User: What surface does this 88-residue minibinder cover on its target, a Barstar family protein from a Rhodocyclaceae bacterium?

Target: MISSSQTPPQDFLAGPNGLMPLPPTDYAALPLYPDEDNTHCIEIALGIAAKKAGILAAFARAFDMPRWFGHNWDALYDCLTDLDWLPAGDFVVLLSGSIANAQDRATLVSLLEEVCDAWQARGVAFHLFIDPALIEGA

Starting binder: SKEEEIKEKVNKKYEEEVKNPPPYDPKIEERFDKSVSQLIQLVEKGLSDIALNMFAFNMIKLRAPHLSKEEAKELGKEILELVKEELQ

Predicted starting complex, target first:
Amino acid sequence: MISSSQTPPQDFLAGPNGLMPLPPTDYAALPLYPDEDNTHCIEIALGIAAKKAGILAAFARAFDMPRWFGHNWDALYDCLTDLDWLPAGDFVVLLSGSIANAQDRATLVSLLEEVCDAWQARGVAFHLFIDPALIEGA
Amino acid sequence: SKEEEIKEKVNKKYEEEVKNPPPYDPKIEERFDKSVSQLIQLVEKGLSDIALNMFAFNMIKLRAPHLSKEEAKELGKEILELVKEELQ
């Protein structure tokens, strides 16, 4: 029996922060409401077998990171837990693609979990829908 | 209701397993209560075990951020199993 859609619950913004698997083919099924005030919907398409520099650049473009962004993992964490150059609000991030190096994949996943936790502690919704390929350990 | 019975059992399991819980925060408690409803919906929709376990893990991190990743995953798995059993 083939499983049905991985669609998150209709009111997922009221739920816990964190990573959830969602294939890119299901992004259109997300219950995102146009005109929902203060919600940033950010899509990051890494492409196939992305390397560290490409991953960092994709995040920098998607979050409109300032020119001083340092293009390393520590700088990525600092910027993702800051985001003061964006209007205040909640975040929905749609992350797709694959990563060439398993260590870089594990580092990114761990970093994003910590980012979600940091925003949770501040009462800001930060929901990250992640391509299942990025959380399967090979 | 069935949903309220599940919520009571989930809360009982949480209280039995979590030592030194954070101070009561009504906003966090309300979000956790809502997340149990969301987990029920996801189980009924037939989401994959990977997705269900990740959602349950996120629920525990919301309510008990002091738990280690391993502890939160294990409790989330136990809560997911409880919810599935009650819905069978």
């Amino acid at each position: 029996m083939i499983s049905s859609s991985q669609t998150p619950p209709q009111d997922f913004l009221a739920g816990p922060n964190g990573l959830m698997p969602l294939p890119p083919t299901d992004y259109a099924a997300l219950p995102l409401y146009p005109d929902e005030d203060n919600t940033h919907c950010i899509e990051i398409a890494l492409g196939i077998a992305a390397k560290k520099a490409g991953i960092l650049a994709a995040f920098a473009r998607a979050f409109d990171m300032p020119r001083w962004f340092g293009h390393n993992w520590d700088a990525l964490y600092d910027c993702l837990t800051d985001l003061d150059w964006l209007p205040a609000g909640d975040f929905v991030v749609l992350l797709s693609g694959s990563i060439a190096n398993a260590q870089d994949r594990a580092t990114l996943v761990s970093l994003l979990e910590e980012v979600c936790d940091a925003w949770q502690a501040r009462g800001v919704a930060f929901h990250l829908f992640i391509d299942p390929a990025l959380i399967e350990g090979a | 209701s069935k949903e309220e019975e599940i919520k009571e059992k989930v809360n009982k399991k949480y209280e039995e397993e979590v030592k030194n819980p954070p101070p009561y925060d009504p906003k966090i408690e309300e979000r956790f209560d809502k997340s149990v409803s969301q987990l029920i919906q996801l189980v009924e929709k037939g989401l994959s075990d990977i997705a269900l376990n990740m959602f349950a893990f996120n629920m525990i991190k919301l309510r008990a951020p002091h738990l280690s990743k391993e502890e939160a995953k294990e409790l989330g798995k136990e809560i997911l199993e409880l919810v599935k059993e009650e819905l069978q």

Model: It covers a largely nonpolar patch running from target P16 through the strand G18 to P21, flanked by I135 and the acidic E113 and D117. Binder helix 3 lies across this patch, while helix 2 meets the target's N-terminal region. All structures and binding effects here are computed, not measured. Each variant makes swaps in the parent sequence, meaning the best binder so far.

User: What does M54Y do in helix 3?

Model: Binder M54 rests against target L19, M20, P21 and I135. Predicted binding is reduced. Tyrosine adds a hydrogen bond to target E113 but loses M20, apparently a poor trade in this setting.

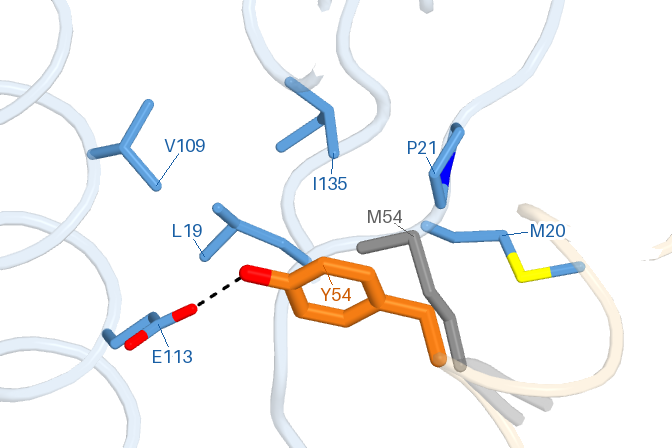
M54Y with target L19, M20, P21, E113 and I135, showing the old side chain in gray, the new in orange and the target's residues in blue. Each close-up shows one of several predicted models, with close polar atoms joined by dashes; the description keeps to bonds found in a majority of the models.

User: And K45R/A51Q?

Model: Binder K45 in helix 2 grazes target T7, P8 and P9, and A51 in helix 3 touches P21. The variant is predicted to bind more weakly. Arginine contacts P8 and forms a salt bridge with target D11, while glutamine keeps P21 and hydrogen-bonds to its backbone. These gains leave the decline unexplained.

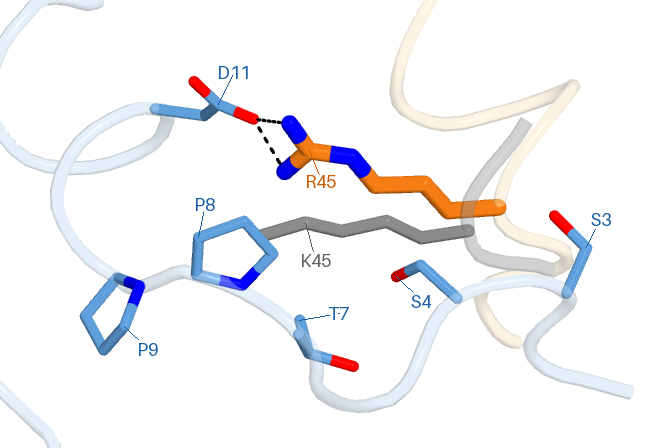
K45R beside target T7, P8, P9 and D11.

User: What about Q38K/M54L?

Model: Binder Q38 in helix 2 touches target P9 and hydrogen-bonds to D11, and M54 covers the strand. Predicted binding is greatly reduced. No reliable pose emerges, so neither swap can be singled out.

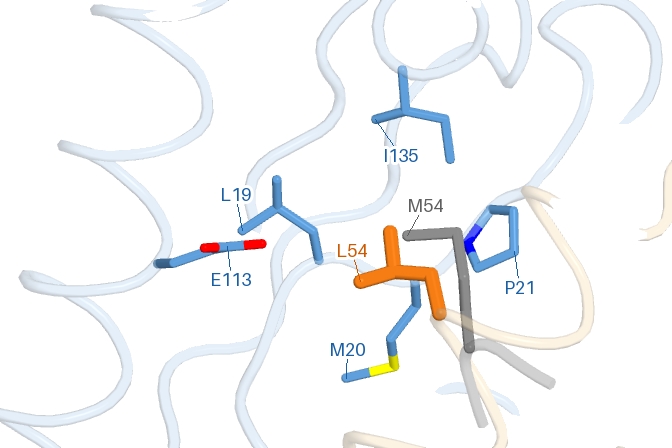
M54L among target L19, M20, P21 and I135.

User: How does G46Q/L47V fare?

Model: Both sit in the binder loop after helix 2, where only L47 steadily touches the target, at Q6. This is expected to be a far weaker binder. Neither new residue holds a contact, and losing glycine's flexibility may strain the turn.

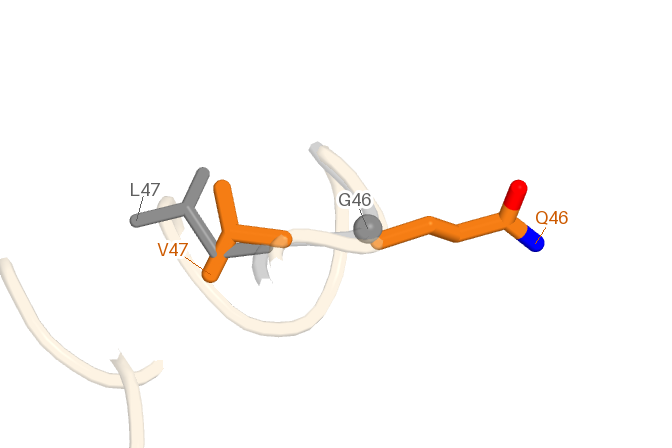
G46Q/L47V, with the old binder overlaid on the new pose and no target residue near enough to draw.

User: And L47V/K69A?

Model: Binder L47 touches target Q6, and K69 in helix 4 forms a salt bridge with target E113. Predicted binding is sharply reduced. Both contacts vanish, plausibly because valine is shorter and alanine has no charge.

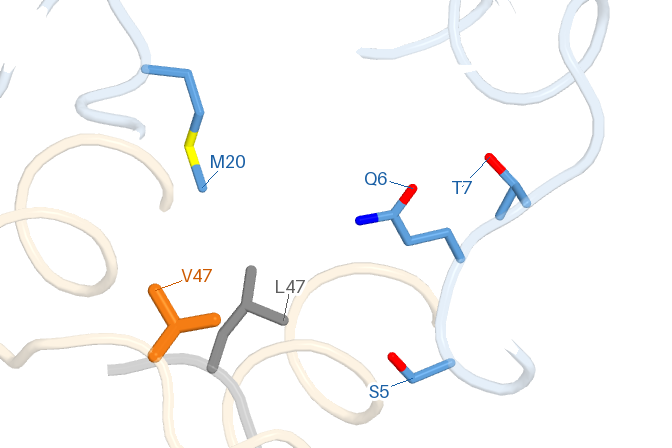
L47V near target S5, Q6, T7 and M20.

User: What happens with M54I/K69R?

Model: Binder M54 lies on the target strand and K69 pairs with target E113. The variant is predicted to bind much more weakly, and its placement is uncertain. Branched isoleucine may fit poorly, though arginine could also contribute.

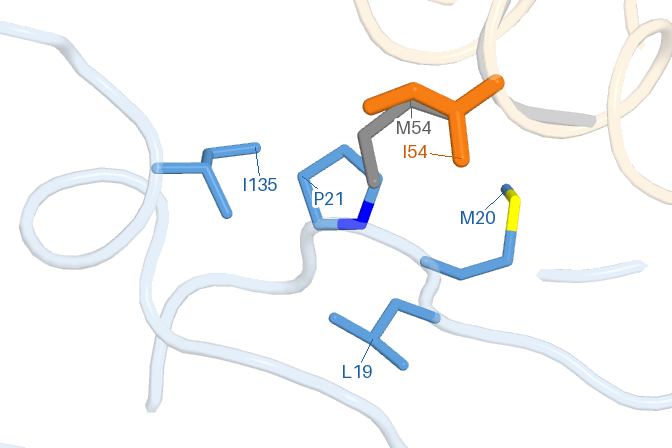
M54I overlaid on the earlier pose, with target L19, M20, P21 and I135.

User: What about Q38M?

Model: Binder Q38 touches target P9 and hydrogen-bonds to both the backbone and side chain of D11. Predicted binding is improved, and Q38M enters the parent sequence. Methionine nestles against target D11, F12, A14 and G15, suggesting that flexible nonpolar packing is worth more here than those hydrogen bonds.

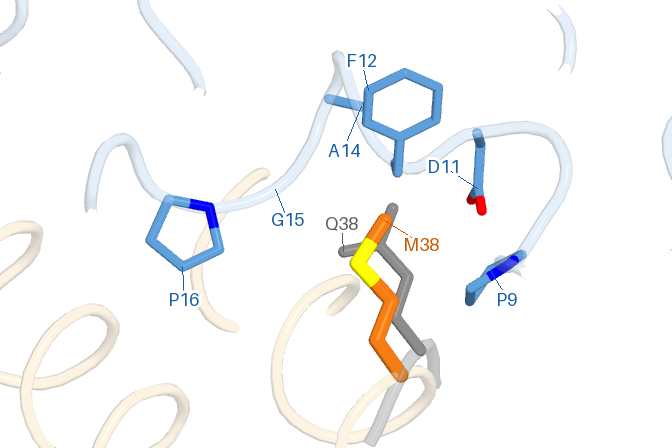
Q38M with target P9, D11, F12, A14 and G15.

User: And Q41R?

Model: Binder Q41 in helix 2 only brushes target P9. The result is expected to be a much weaker binder. There is no dependable pose to explain why, though a charge may be unwelcome here.

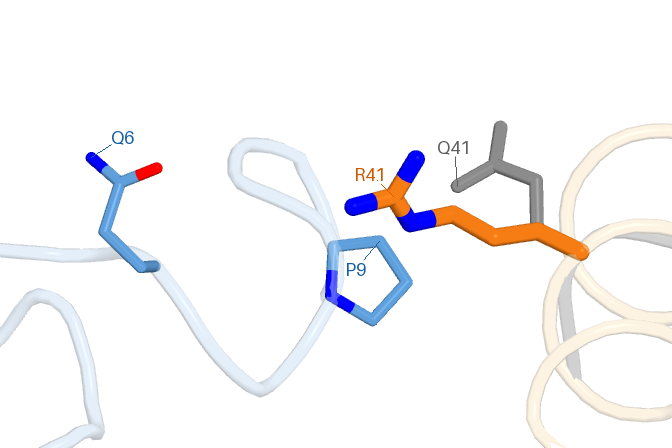
Q41R superimposed on the earlier pose, near target Q6 and P9.

User: What does R31L/K69Y do?

Model: Binder R31 in helix 2 hydrogen-bonds to the backbone of target G15, and K69 pairs with target E113. Predicted binding is greatly reduced, with no clear docking position. Leucine's side chain cannot make that hydrogen bond, nor tyrosine that salt bridge, so either loss may matter.

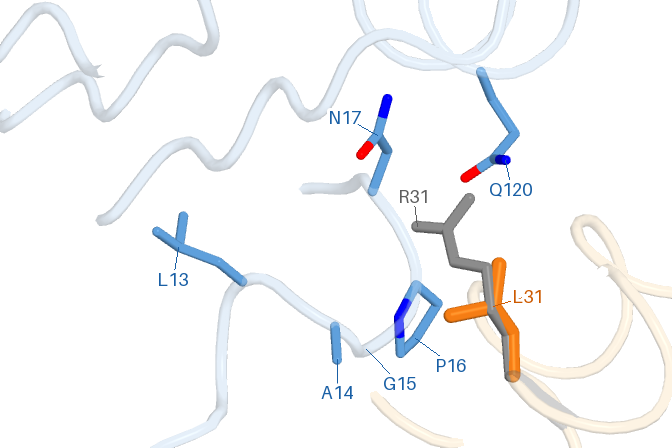
R31L placed on the earlier pose, with target G15, P16, N17 and Q120.

User: How about I50L/M54Y?

Model: Binder I50 in helix 3 touches target E136, and M54 now contacts L19, P21 and I135. The pair is predicted to bind more tightly, and both swaps carry forward. Leucine reaches target P21, P132 and I135 as well as E136. Tyrosine keeps methionine's contacts and hydrogen-bonds to E113. Binder L47 gains target L22, while binder A51 loses its packing against P21. Since M54Y alone is unfavorable in the starting binder, tyrosine may depend on L50 or M38, or leucine may outweigh its cost.

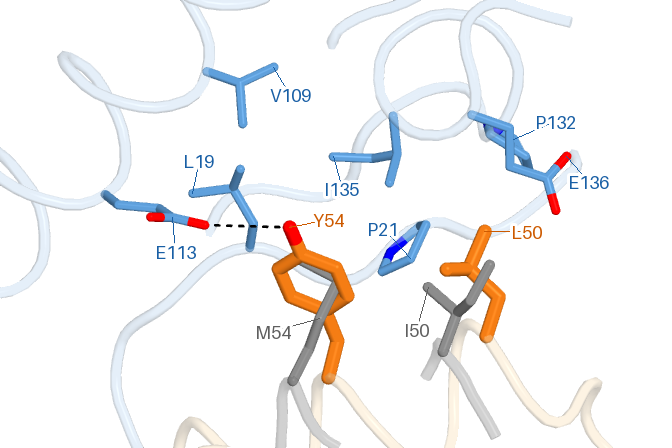
I50L/M54Y with target L19, P21, E113, P132, I135 and E136.

User: And Y54F/N58K?

Model: Binder Y54 covers the strand and bonds to target E113. N58, a turn along, touches target P16, N17 and G18 and hydrogen-bonds to the L19 backbone. Predicted binding is sharply reduced, without a trustworthy pose. Phenylalanine lacks the hydroxyl and lysine the short amide, so both hydrogen bonds may be lost.

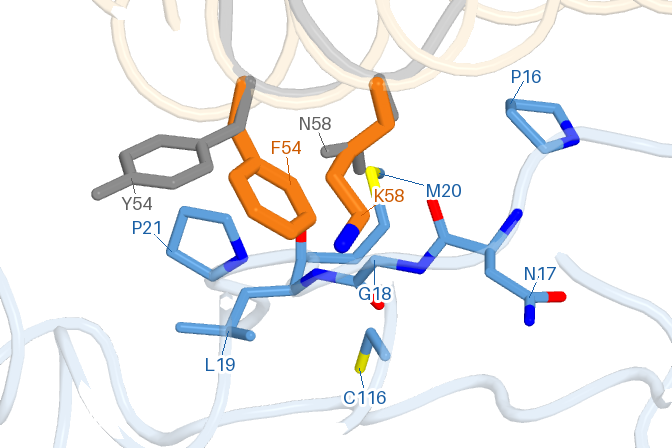
Y54F/N58K overlaid on the earlier pose, along target P16 through P21.

User: What about F57V/L62D?

Model: In binder helix 3, F57 skims target E113, and L62 leans on target P16 and Q120. A far weaker binder is expected. Its placement is unresolved, but aspartate beside proline and near the target's acidic helix could be costly.

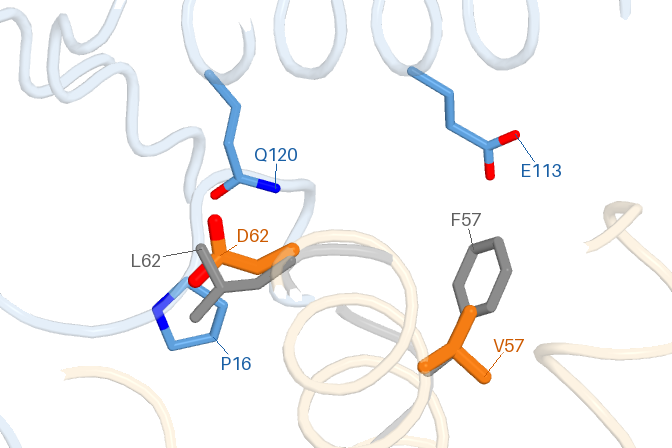
F57V/L62D set on the earlier pose, with target P16, E113 and Q120.

User: How does Q41F/F55Y fare?

Model: Binder Q41 now has no lasting contact, and F55 in helix 3 touches target P16 and M20. Predicted binding is improved, so both swaps join the parent sequence. Binder F41 and M38 now meet target P31, and Y55 adds target F12 to its contacts. Broader nonpolar coverage probably helps, though the credit cannot be divided.

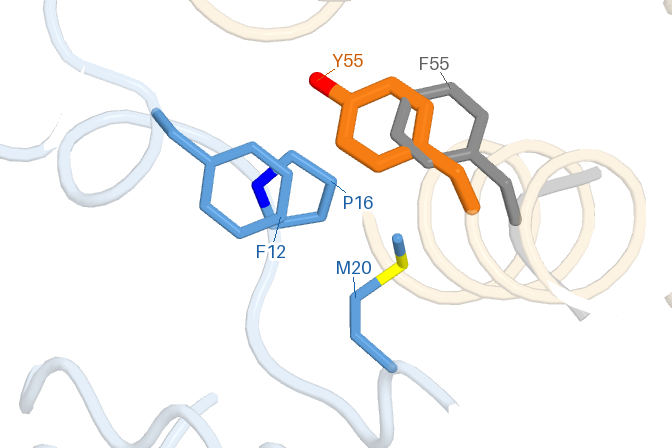
F55Y with target F12, P16 and M20.

User: And F41E/N58M?

Model: Binder F41 touches target P31, while N58 spans target P16 to G18 and bonds to the L19 backbone. This variant is predicted to bind far more weakly. Glutamate finds no stable partner, and methionine keeps only P16 and G18. Binder R31 gains a hydrogen bond to target Q120, but binder L50, Y54 and K61 lose some packing, suggesting that helix 3 sits less snugly.

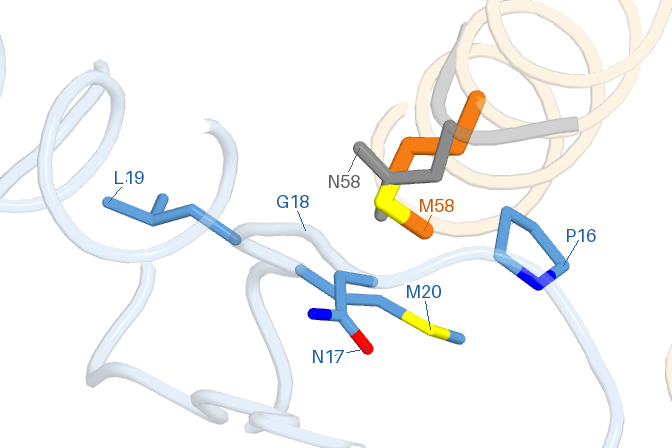
N58M beside target P16, N17, G18 and L19.

User: What does A51G/K69R do?

Model: Binder A51 lightly touches target M20, P21 and L22, and K69 pairs with target E113. Predicted binding is reduced. Glycine still grazes M20 and P21, arginine keeps the salt bridge, and binder K61 adds one to E113, but binder F41 leaves target P31. Glycine may destabilize helix 3, though its effect is not isolated.

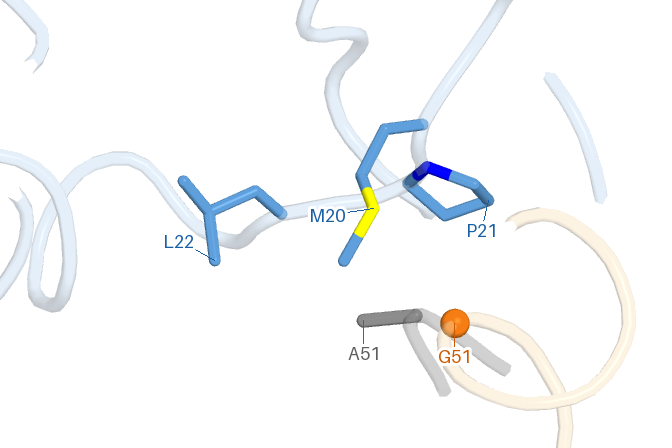
A51G near target M20, P21 and L22.

User: What about S1F/L62V?

Model: S1, at the binder's tip, brushes target M1, and binder L62 touches target P16 and Q120. The variant is expected to be a much weaker binder. Phenylalanine makes no persistent contact, while valine keeps both partners. Binder M38 and F41 lose target P31, and binder L50 loses target I135, so the binder may shift as a whole.

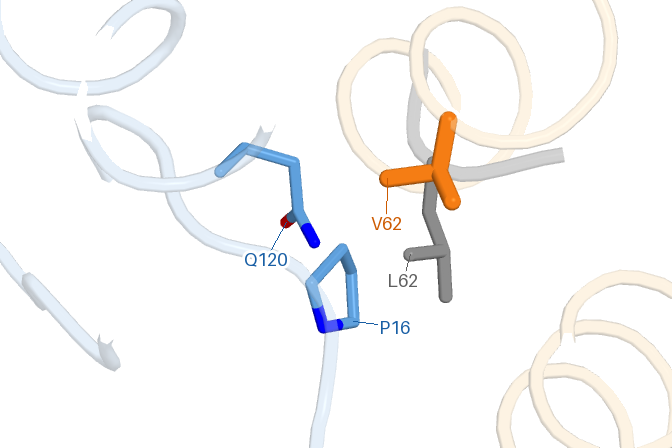
L62V with target P16 and Q120.

User: And L50V?

Model: Binder L50 contacts target P21, P132, I135 and E136. Predicted binding is greatly reduced. Valine retains only P21, probably because it is too short to bridge the target's strand and C-terminal region.

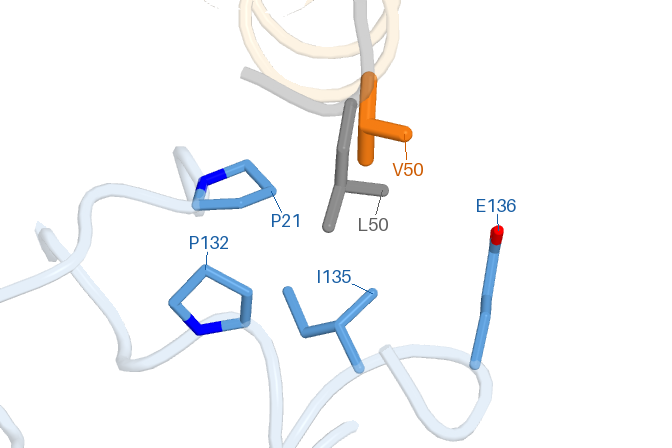
L50V with target P21, P132, I135 and E136.

User: How about Y55D/L62T?

Model: Binder Y55 covers target F12, P16 and M20, and L62 touches target P16 and Q120. The pair is predicted to bind much more weakly. Aspartate keeps only M20, and threonine merely skims P16, N17 and Q120. Other contacts rearrange, including a new salt bridge from binder K34 to target D11, but apparently cannot replace the nonpolar cover over P16.

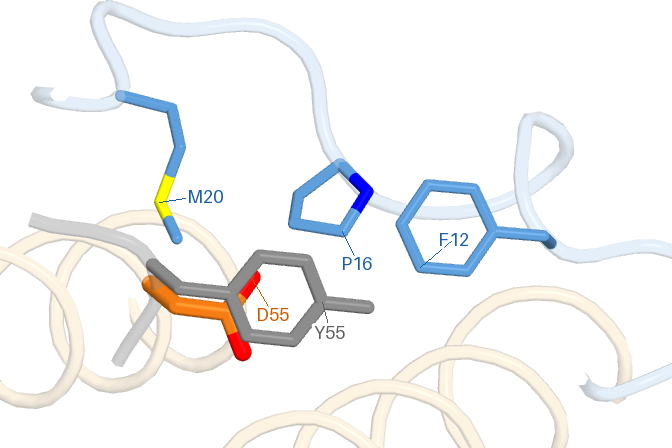
Y55D with target F12, P16 and M20.

User: Which design is best overall?

Model: It carries Q38M/Q41F/I50L/M54Y/F55Y and is predicted to bind far more tightly than the starting binder, with a confidently modelled interface.

Final binder: SKEEEIKEKVNKKYEEEVKNPPPYDPKIEERFDKSVSMLIFLVEKGLSDLALNYYAFNMIKLRAPHLSKEEAKELGKEILELVKEELQ

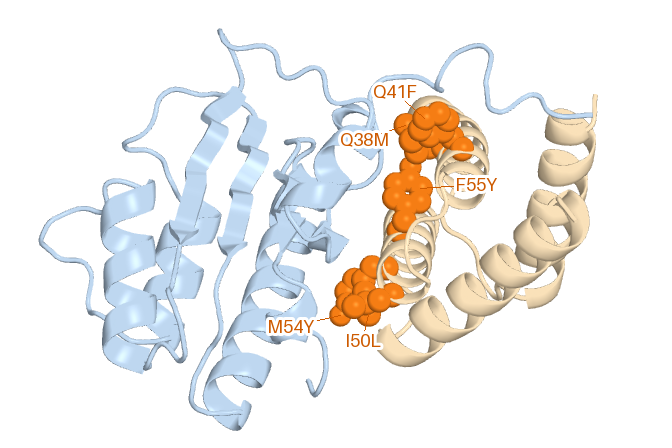
The whole final complex, with the target pale blue, the binder pale orange and side chains that differ from the start as orange spheres.

User: What does this target want from a binder?

Model: The predictions favor broad nonpolar coverage held by a few polar anchors. On binder helix 3, that means leucine at 50 to span target P21 and I135, tyrosine at 54 in the company of L50, an aromatic ring at 55 over target F12, P16 and M20, and leucine at 62 against P16. On helix 2, they favor methionine at 38 and phenylalanine at 41, both meeting target P31. Single swaps support M38 and L50, whereas the other preferences rest on pairs.

The favored anchors are binder N58 and R31, which hydrogen-bond to the target backbone, and binder K61 and K69, which face target D117 and E113. The predictions argue against shortening binder L50 or putting arginine at 41. Less directly, they also disfavor charges at 38, 55, 58 or 62, valine at 47 or 62, and glycine at 51. An extra hydrogen bond or salt bridge does not by itself ensure tighter predicted binding.